# Antibody Design Against an Alistipes DUF1735 Protein

The target is a DUF1735 domain-containing protein from Alistipes, possibly just one domain of it. The binder is an antibody Fv, numbered sequentially along VH and VL.

Target sequence: MRTIVTFFSVLLLACGAASCQKADSERPWGSAVIYMPQAGYTPYAVPNGGTAQQSNKNYRIDTQAGKVHIFLGIYRAGLAELQAYTVSVSVGSTPLDGTVLLPGRAYTLPSSVSCPDGKRDATFFLTVDIAYLKANADKDFSLPVTISDPTRYALNDKLTTTQVRIDTSELLSKEGL

Starting design: VH: QVQLVQSGAEVKKPGSSVKVSCKASGGTFSKHLVSWVRQAPGQGLEWMGWIIPKYGLANYAQKFQGRVIITADESSNTAYMELNSLKSEDTAVYYCAKNPRPILDQPGGFHDIILAIWGQGTMVTVSS VL: DIVLTQTPLSLPVSLGDQASISCRSSQSVVDFNGDNLLHWYLQKPGQSPKLLIYKASNRASGVPDRFSGSGSGTDFTLKISRVEAEDLGVYFCSQDTSSGDLTFGAGTKLELK

Co-folded model of the target and the binder:
């Protein structure tokens, strides 16, 4: 109707019959949902418990460019065909307690991320200036990173925001900066 | 140490369904990735899907689209796999398996599927 | 889906022999961090599979050091330096990249000559 009424040739106005997709085509369980794998951390810490040589770091130091690349991602779970999708990326304005919001001049972040056909996931980066961190070593920073507006599939509402925390002096010390 | 204990063997007729349980003891499933894997007699291993109970996230192999349902009950620390519209070729041992650590203790990226801990298996026989 | 091709499918050995099992992937299994998302399992007769090696070269807890894994990208090898009776069974490789379904190789049966 929306999923049931065969005569709704102009469904777009009334897709409020719940919101306007293949309704119960076996969708309720195993539905294709997009989330950030890092969003489950409280917080997503930089640095984290790995050593400089461990592949499990949340970040990579790029000394040639003078940047810290903080790994973020999108992942699509569920049954649907693996078709390409794109999400919008935005930041929040509320820092974690005991931190300062990472200012826009200190980092780059893409405004969208795409995952190609046949893939479930894509990686993107919050890239932060090391020089900025050195000049502000007395502060810790945080930044909420949110995905929204998928071109395909739905979001898992519990896992759409990653709270990035940068423990600045700890990072600089651990990485010999 | 975590152990996974599965429900007992079942004999089913074609067209019916089966629901296999997998209970964790000595630990929790809540933030873990739990997988289901089957093995037909004399054959190799076939991944069916996974669940992360805390977030209600499930992922399924394309082969089982529309026939498999993976669920969990956090209060009983139990995961379930239901396979519908059974055929004789669904005769197999069904295993649950889980990652060694919670997915959220694995910094630096996406969750890995490392089947460190396995249940004992549940034989499901589909015959008329 | 990524296809894993194991060779040989059957490997007859005498106890004390060195054994070498290959797993070739149709696509790279390297993730963005540089990790090879390829793992090895042993299934003894009548038992559940057991994890031996994760991420190409890391031994799981309790696995003897006679087992070693190597390789990167698409070509991977499991070696057993001195085969013991408890090593007999079927060895499976698996990959878990995010590009599709998790897949297993067809298995290599390590058996006595």
């Amino acid at each position: 109707m929306r999923t049931i009424v065969t005569f709704f040739s102009v469904l777009l106005l009334a897709c409020g019959a719940a919101s306007c997709q293949k309704a119960d085509s076996e969708r309720p369980w195993g539905s294709a949902v997009i989330y950030m794998p890092q969003a489950g951390y409280t917080p997503y810490a930089v640095p984290n418990g790995g050593t400089a040589q461990q592949s499990n770091k949340n970040y990579r130091i790029d000394t040639q460019a003078g940047k810290v690349h903080i790994f973020l991602g999108i992942y699509r779970a569920g049954l649907a065909e693996l078709q390409a999708y794109t999400v919008s990326v935005s930041v929040g304005s509320t820092p974690l307690d005991g931190t300062v919001l990472l200012p826009g001049r200190a980092y780059t972040l893409p405004s969208s991320v795409s995952c190609p056909d046949g893939k479930r996931d894509a990686t993107f980066f919050l890239t932060v200036d090391i020089a900025y961190l050195k000049a502000n070593a007395d502060k810790d920073f945080s930044l909420p990173v949110t995905i929204s507006d998928p071109t395909r599939y739905a979001l898992n509402d519990k896992l759409t925001t990653t709270q990035v925390r940068i423990d600045t002096s700890e990072l600089l010390s651990k990485e010999g900066l | 140490q975590v152990q996974l204990v599965q429900s007992g063997a079942e004999v089913k007729k074609p067209g019916s369904s089966v629901k296999v349980s997998c209970k964790a003891s000595g630990g929790t499933f809540s933030k873990h990735l739990v997988s289901w894997v089957r093995q037909a007699p004399g054959q190799g291993l076939e991944w069916m899907g996974w669940i992360i109970p805390k977030y209600g996230l499930a992922n399924y192999a394309q082969k089982f689209q529309g026939r498999v349902i993976i669920t969990a009950d956090e209060s009983s620390n139990t995961a379930y796999m239901e396979l519908n519209s059974l055929k004789s070729e669904d005769t197999a041992v069904y295993y649950c398996a889980k990652n060694p650590r919670p997915i959220l203790d694995q910094p630096g990226g996406f969750h890995d599927i490392i089947l460190a801990i396995w249940g004992q298996g549940t034989m499901v026989t589909v015959s008329s | 889906d990524i296809v894993l091709t194991q060779t040989p499918l059957s490997l007859p050995v005498s106890l004390g022999d060195q054994a070498s099992i290959s797993c070739r992937s149709s696509q790279s299994v390297v993730d963005f961090n540089g990790d090879n998302l390829l793992h090895w399992y042993l299934q003894k007769p009548g038992q559940s599979p057991k994890l031996l090696i994760y991420k190409a070269s890391n031994r799981a807890s309790g696995v003897p050091d006679r087992f070693s894994g190597s390789g990167s990208g698409t070509d991977f090898t499991l070696k057993i330096s001195r085969v013991e009776a408890e090593d007999l069974g079927v060895y499976f490789c698996s990959q878990d990249t995010s590009s599709g379904d998790l897949t297993f190789g067809a298995g290599t049966k390590l058996e006595l000559k």

The site combines strand residues (Tyr35, Phe71, Tyr75), a helical turn (Pro37 to Gly40) and loops carrying Asn56, Gly78, Arg120 and Asn156. Every structure and outcome here is a computed prediction, with no affinity experiment behind it. The baseline is the best design so far, initially the starting one.

## CDR-H2, CDR-H3 and their surroundings

The first variant tests VH L57I, R101N and L104Y, and the predicted effect on binding is strongly favorable. In CDR-H3, Leu104 rested only against target Gly40, whereas Tyr104 also covers Pro37 and Tyr41 and hydrogen-bonds to the Pro37 backbone. A broad ring with a polar tip plausibly suits this turn, although no edit is tested alone.

Ile57, in CDR-H2, keeps target Tyr35 but leaves Asn156, and position 101 makes no steady contact either way. Despite losses elsewhere, including the bond from VH Gly108 to target Asn56, this variant becomes the baseline.

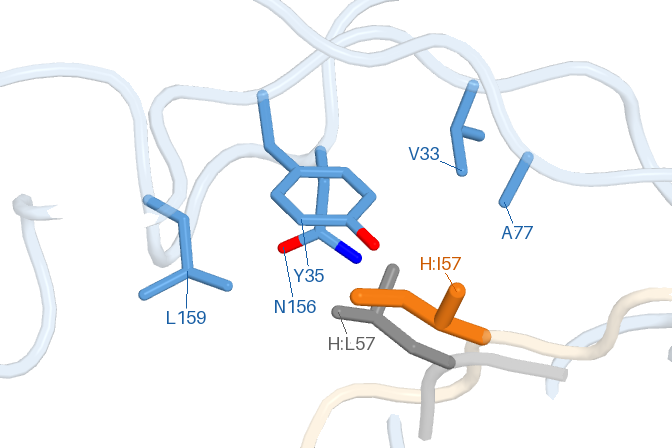
VH L57I near target Tyr35 and Asn156, with the old side chain gray, the new one orange and target residues blue. Each close-up shows one of several predicted models, with close polar atoms joined by dashes; a bond that most other predictions lack is treated as absent in the text.

For VH I52T and Y55R with VL G100A, the predicted class is sharply affinity-reducing. No reliable binding geometry emerges. Of the replaced residues, only CDR-H2 Tyr55 had steady contacts, lying against target Lys158 and Leu159 and bonding through its backbone to Asn156. Arginine may be unwelcome beside the positive lysine.

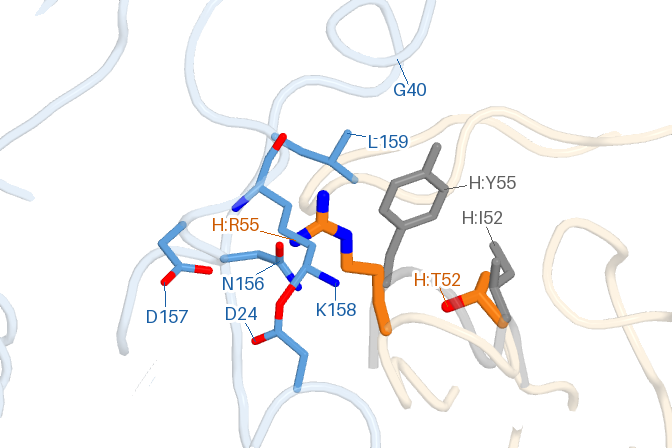
VH Y55R and I52T laid onto the baseline pose, near target Asn156, Lys158 and Leu159.

On this prediction, VH N59F and F110P with VL F32T would make binding much weaker. The model cannot settle on a placement. Asn59, in CDR-H2, hydrogen-bonded to target Tyr75, Arg120 and the Gly78 backbone, which a phenylalanine side chain cannot do. The other edits remove rings that met target Pro37 and Gln38 (VH Phe110) and Phe71 (VL Phe32).

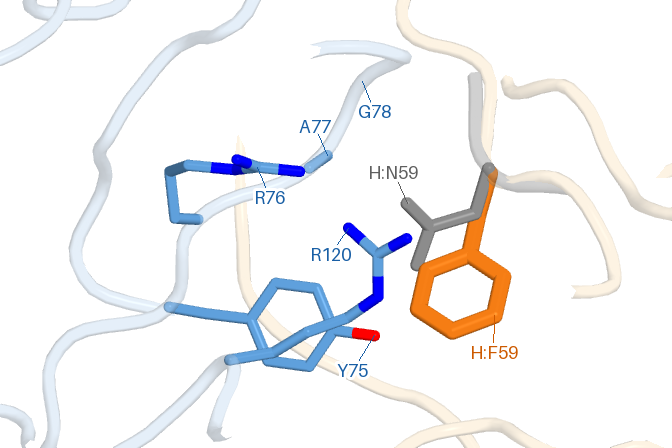
VH N59F laid onto the baseline pose, near target Tyr75, Gly78 and Arg120.

VH P53M and A58P together receive a strongly unfavorable prediction. Again the complex has no dependable structure. Pro53 only grazed target Trp29, but Ala58 paired backbone to backbone with Gly78. Proline lacks an amide hydrogen and restricts the chain, so relocating it within CDR-H2 may spoil that pairing.

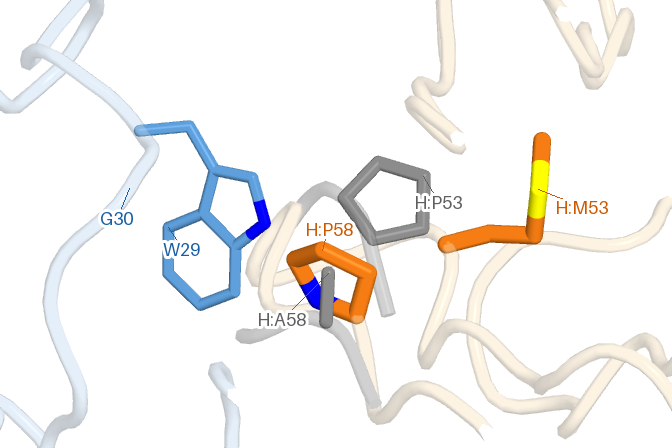
VH A58P and P53M, with target Trp29 and Gly30.

VH N59G and F110S with VL F32Y are classed as greatly reducing predicted affinity. Gly59 loses the asparagine's hydrogen bonds and scarcely reaches target Gly78. The antibody shifts, with Ser110 bonding through its backbone to target Asp121 and VL Tyr32 moving onto Thr123. Bonds made by VH Tyr55, VH Tyr104 and VL Asp35 also disappear.

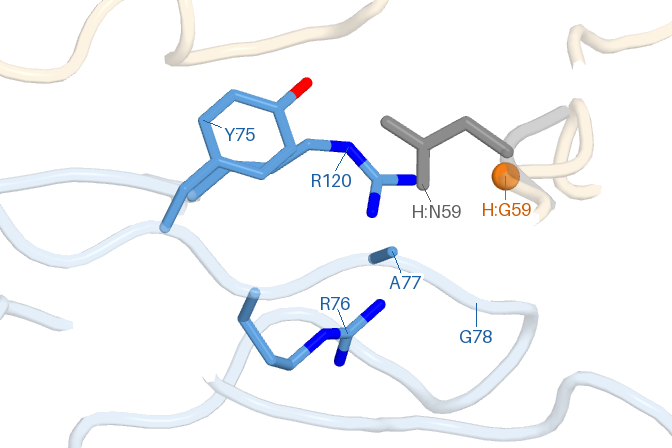
VH N59G, with target Tyr75, Gly78 and Arg120.

VH N59Q, G109H and F110V would leave predicted binding about the same, so the baseline stays. Gln59 preserves the hydrogen bonds to target Tyr75 and Arg120, though not to Gly78. Val110 meets Pro37 and Tyr41, while position 109 still has no steady partner. Comparison with the phenylalanine and glycine variants suggests that an amide at 59 matters more than a ring at 110.

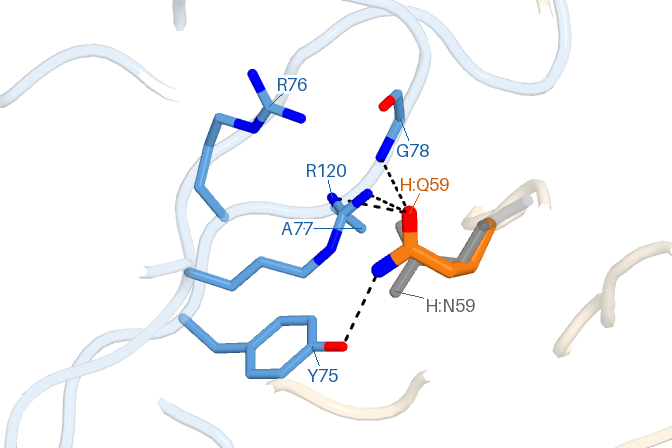
VH N59Q, with target Tyr75, Gly78 and Arg120.

## The VL loops and target Phe71 and Arg120

For VL F32M and S99N, the predicted effect is neutral. In CDR-L1, Met32 keeps target Phe71 and adds Thr123. In CDR-L3, Ser99 only brushed Asp121, while Asn99 forms backbone-mediated hydrogen bonds with Tyr75, Gly118 and Arg120. These bonds bring no clear gain, perhaps because they merely replace bonds to water, and neither edit is kept.

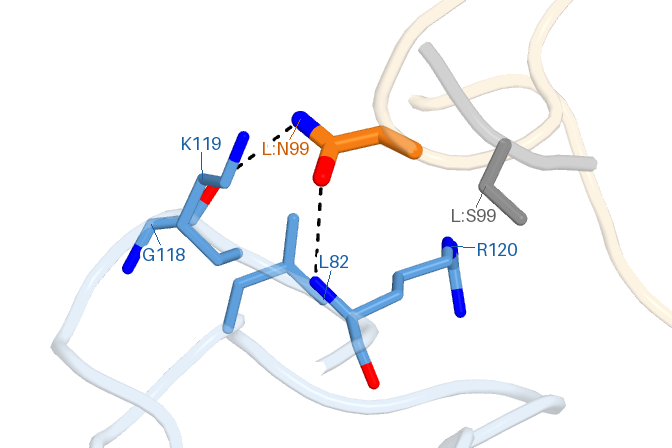
VL S99N near target Gly118 and Arg120, with the old binder laid onto the new pose.

## The surface around target Tyr35 and Leu159

VH Y55F with H111F falls in the strongly affinity-reducing class of predictions. His111, in CDR-H3, hydrogen-bonded to target Tyr35 while nestling against it, Pro37 and Tyr75. Phe111 hardly reaches Tyr35, Phe55 retains only Leu159, and the pose moves. Both edits keep a ring but remove its polar atoms, so aromatic shape alone appears insufficient at one or both positions.

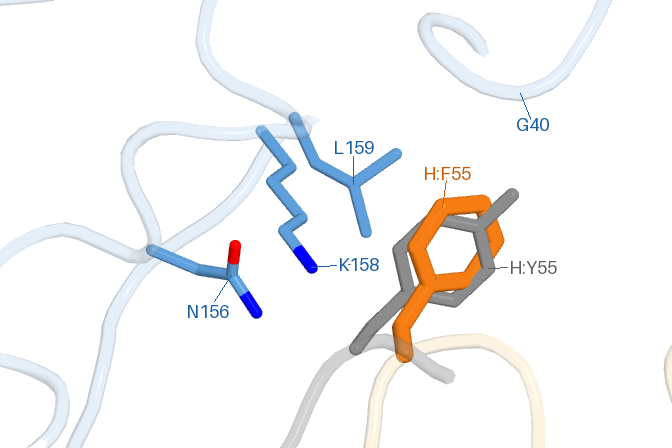
VH Y55F, with target Asn156, Lys158 and Leu159.

VH I57L, Y104L and H111L are predicted to weaken binding greatly. No credible pose is found. The leucines at 57 and 104 were compatible with a pose in the starting design, which casts suspicion on Leu111 and its inability to hydrogen-bond to target Tyr35. Giving up Tyr104's coverage of the helical turn may compound the damage.

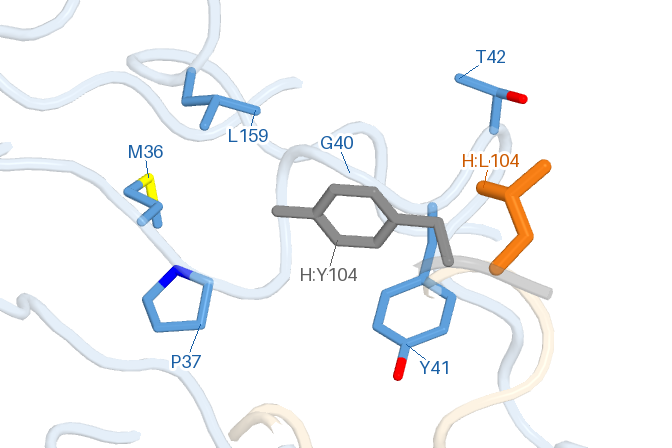
VH Y104L, with target Pro37, Gly40 and Tyr41.

The computed call on VH Y55M and Y104V is highly unfavorable. The antibody's position becomes uncertain. Neither flexible methionine nor short valine offers tyrosine's flat face and hydroxyl, so contact probably suffers both at target Lys158 and Leu159 and along the helical turn.

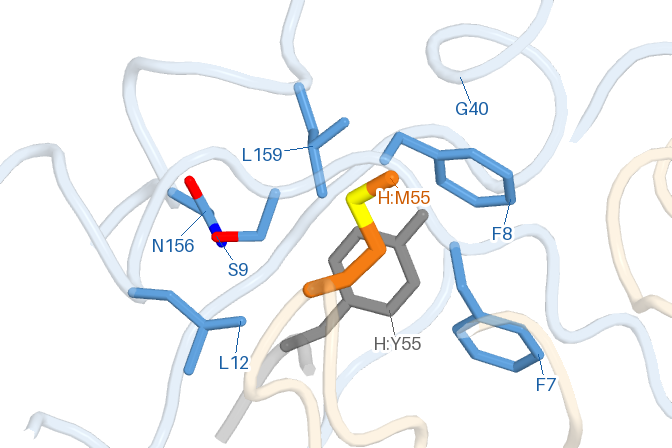
VH Y55M, with target residues including Gly40, Asn156 and Leu159.

VH Y55W and G56A with VL S99D are classed as affinity-reducing in the model. Trp55 keeps the tyrosine's partners, Ala56 presses more closely on target Trp29, and VL Asp99 gains a salt bridge to Lys119. Against this, VH Asn59 slips off target Ala77. The contacts do not readily explain the decline.

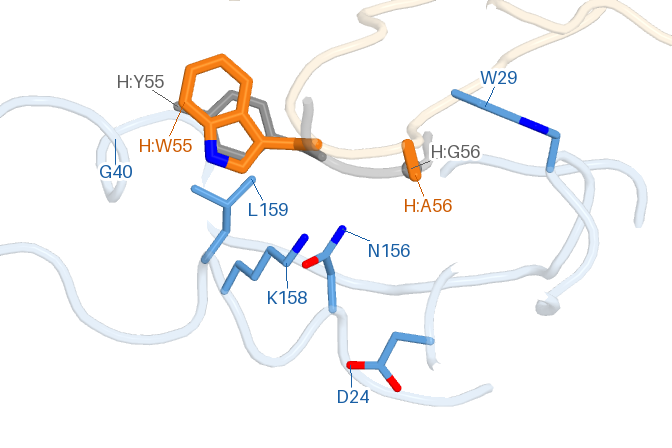
VH Y55W and G56A, with target Trp29, Asn156, Lys158 and Leu159.

## CDR-H3 and the neighboring VL loops

On this prediction, VH F110Q with VL F32L would make binding stronger. Gln110 leaves target Pro37 and Gln38 and just skims Asp121, while Leu32 trades Phe71 for Thr123. The antibody resettles: VH Lys31 bonds to the target Gly40 backbone, VH Ile57 reaches Val33, and VH Tyr60 meets Trp29.

Hydrogen bonds from VH Tyr55, Tyr104 and Gln106 are lost, so these seem dispensable. Any benefit likely comes from the overall fit, since the new side chains add little themselves. This variant is the new baseline.

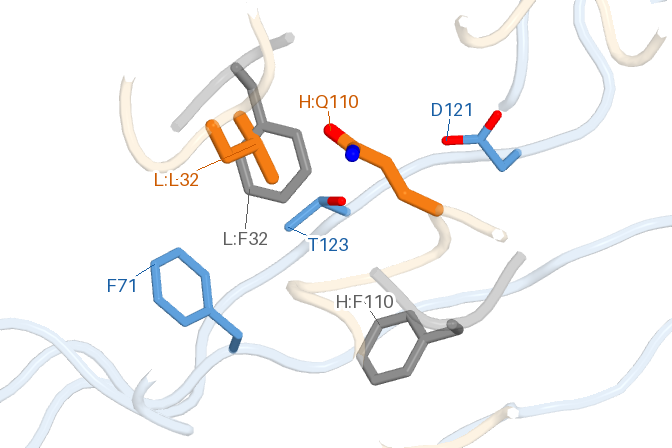
VH F110Q and VL F32L near target Phe71, Asp121 and Thr123, with the old binder laid onto the new pose.

VH D105Q and Q106F with VL S98G draw a favorable binding prediction. Position 105 keeps its backbone bond to target Asn56. Gln106 had only fleeting contacts, but Phe106 bonds through its backbone to Gln38, which VH Tyr104 now also touches. VL Gly98 gives up serine's bond to Lys119. Since the new bond uses the main chain, the gain may reflect a better-seated CDR-H3. All three edits enter the baseline.

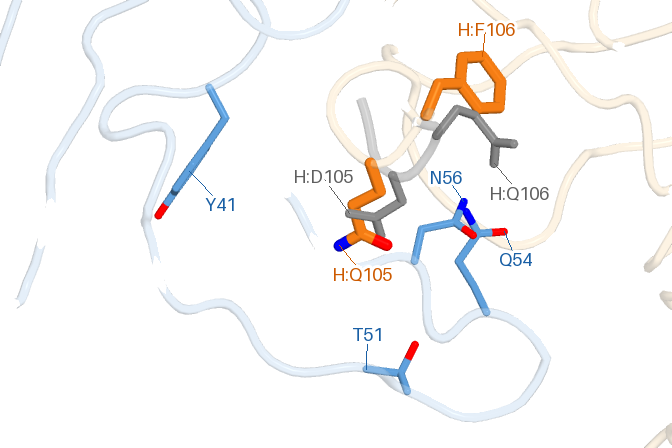
VH D105Q and Q106F, with target Tyr41, Gln54 and Asn56.

For VH N101R and Y104R with VL S99D, the predicted class is severely affinity-reducing. Asn101 had come to rest on target Gln54, whereas Arg101 only glances off Asn56. Arg104 holds Tyr41 but abandons Gln38 and Gly40. VH Gln105 switches from target Asn56 to Tyr41, and VH Ile52 leaves Tyr35. New backbone bonds to Tyr41 and a salt bridge from VL Asp99 to Lys119 apparently cannot offset this rearrangement.

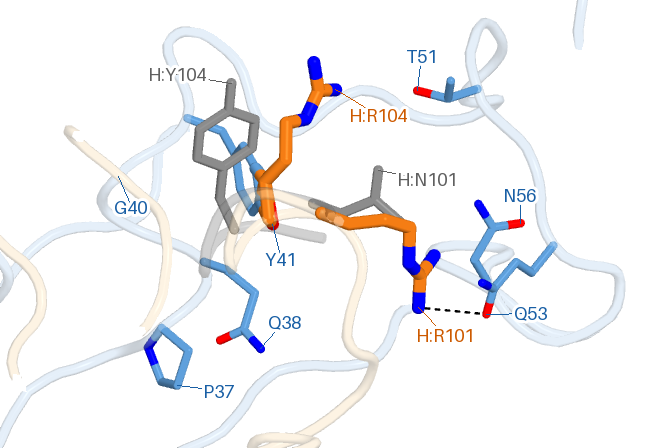
VH Y104R and N101R, with target Gln38, Gly40, Tyr41 and Asn56.

## The interface as a whole

The best design carries VH L57I, R101N, L104Y, D105Q, Q106F and F110Q, plus VL F32L and S98G. Its interface is confidently modelled, and its predicted binding is far better than the start's.

Final design: VH: QVQLVQSGAEVKKPGSSVKVSCKASGGTFSKHLVSWVRQAPGQGLEWMGWIIPKYGIANYAQKFQGRVIITADESSNTAYMELNSLKSEDTAVYYCAKNPNPIYQFPGGQHDIILAIWGQGTMVTVSS VL: DIVLTQTPLSLPVSLGDQASISCRSSQSVVDLNGDNLLHWYLQKPGQSPKLLIYKASNRASGVPDRFSGSGSGTDFTLKISRVEAEDLGVYFCSQDTGSGDLTFGAGTKLELK

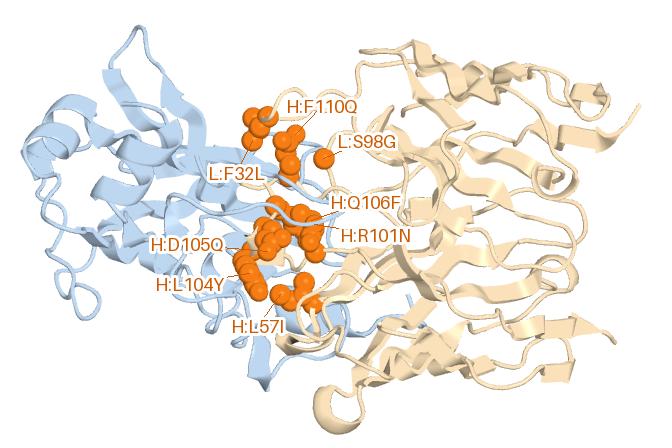
The final complex, target pale blue and binder pale orange, with side chains that differ from the start as orange spheres.

Because edits come in groups, preferences at single positions remain inferences. In CDR-H2, the predictions favor tyrosine at 55 against target Lys158 and Leu159, a branched hydrophobic residue at 57 against Tyr35, a backbone at 58 free to pair with Gly78, and an amide at 59 for Tyr75 and Arg120. In CDR-H3, they favor tyrosine at 104 over the helical turn, histidine at 111 bonding to Tyr35, and a backbone that reaches Gln38 and Asn56. Neither VH 110 nor VL 32 appears to need a ring.

The predictions discourage proline at VH 58, arginine at VH 55 or 104, and stripping the polar groups from VH 59 or 111. They also give little reason to pursue extra hydrogen bonds or a salt bridge from VL 99.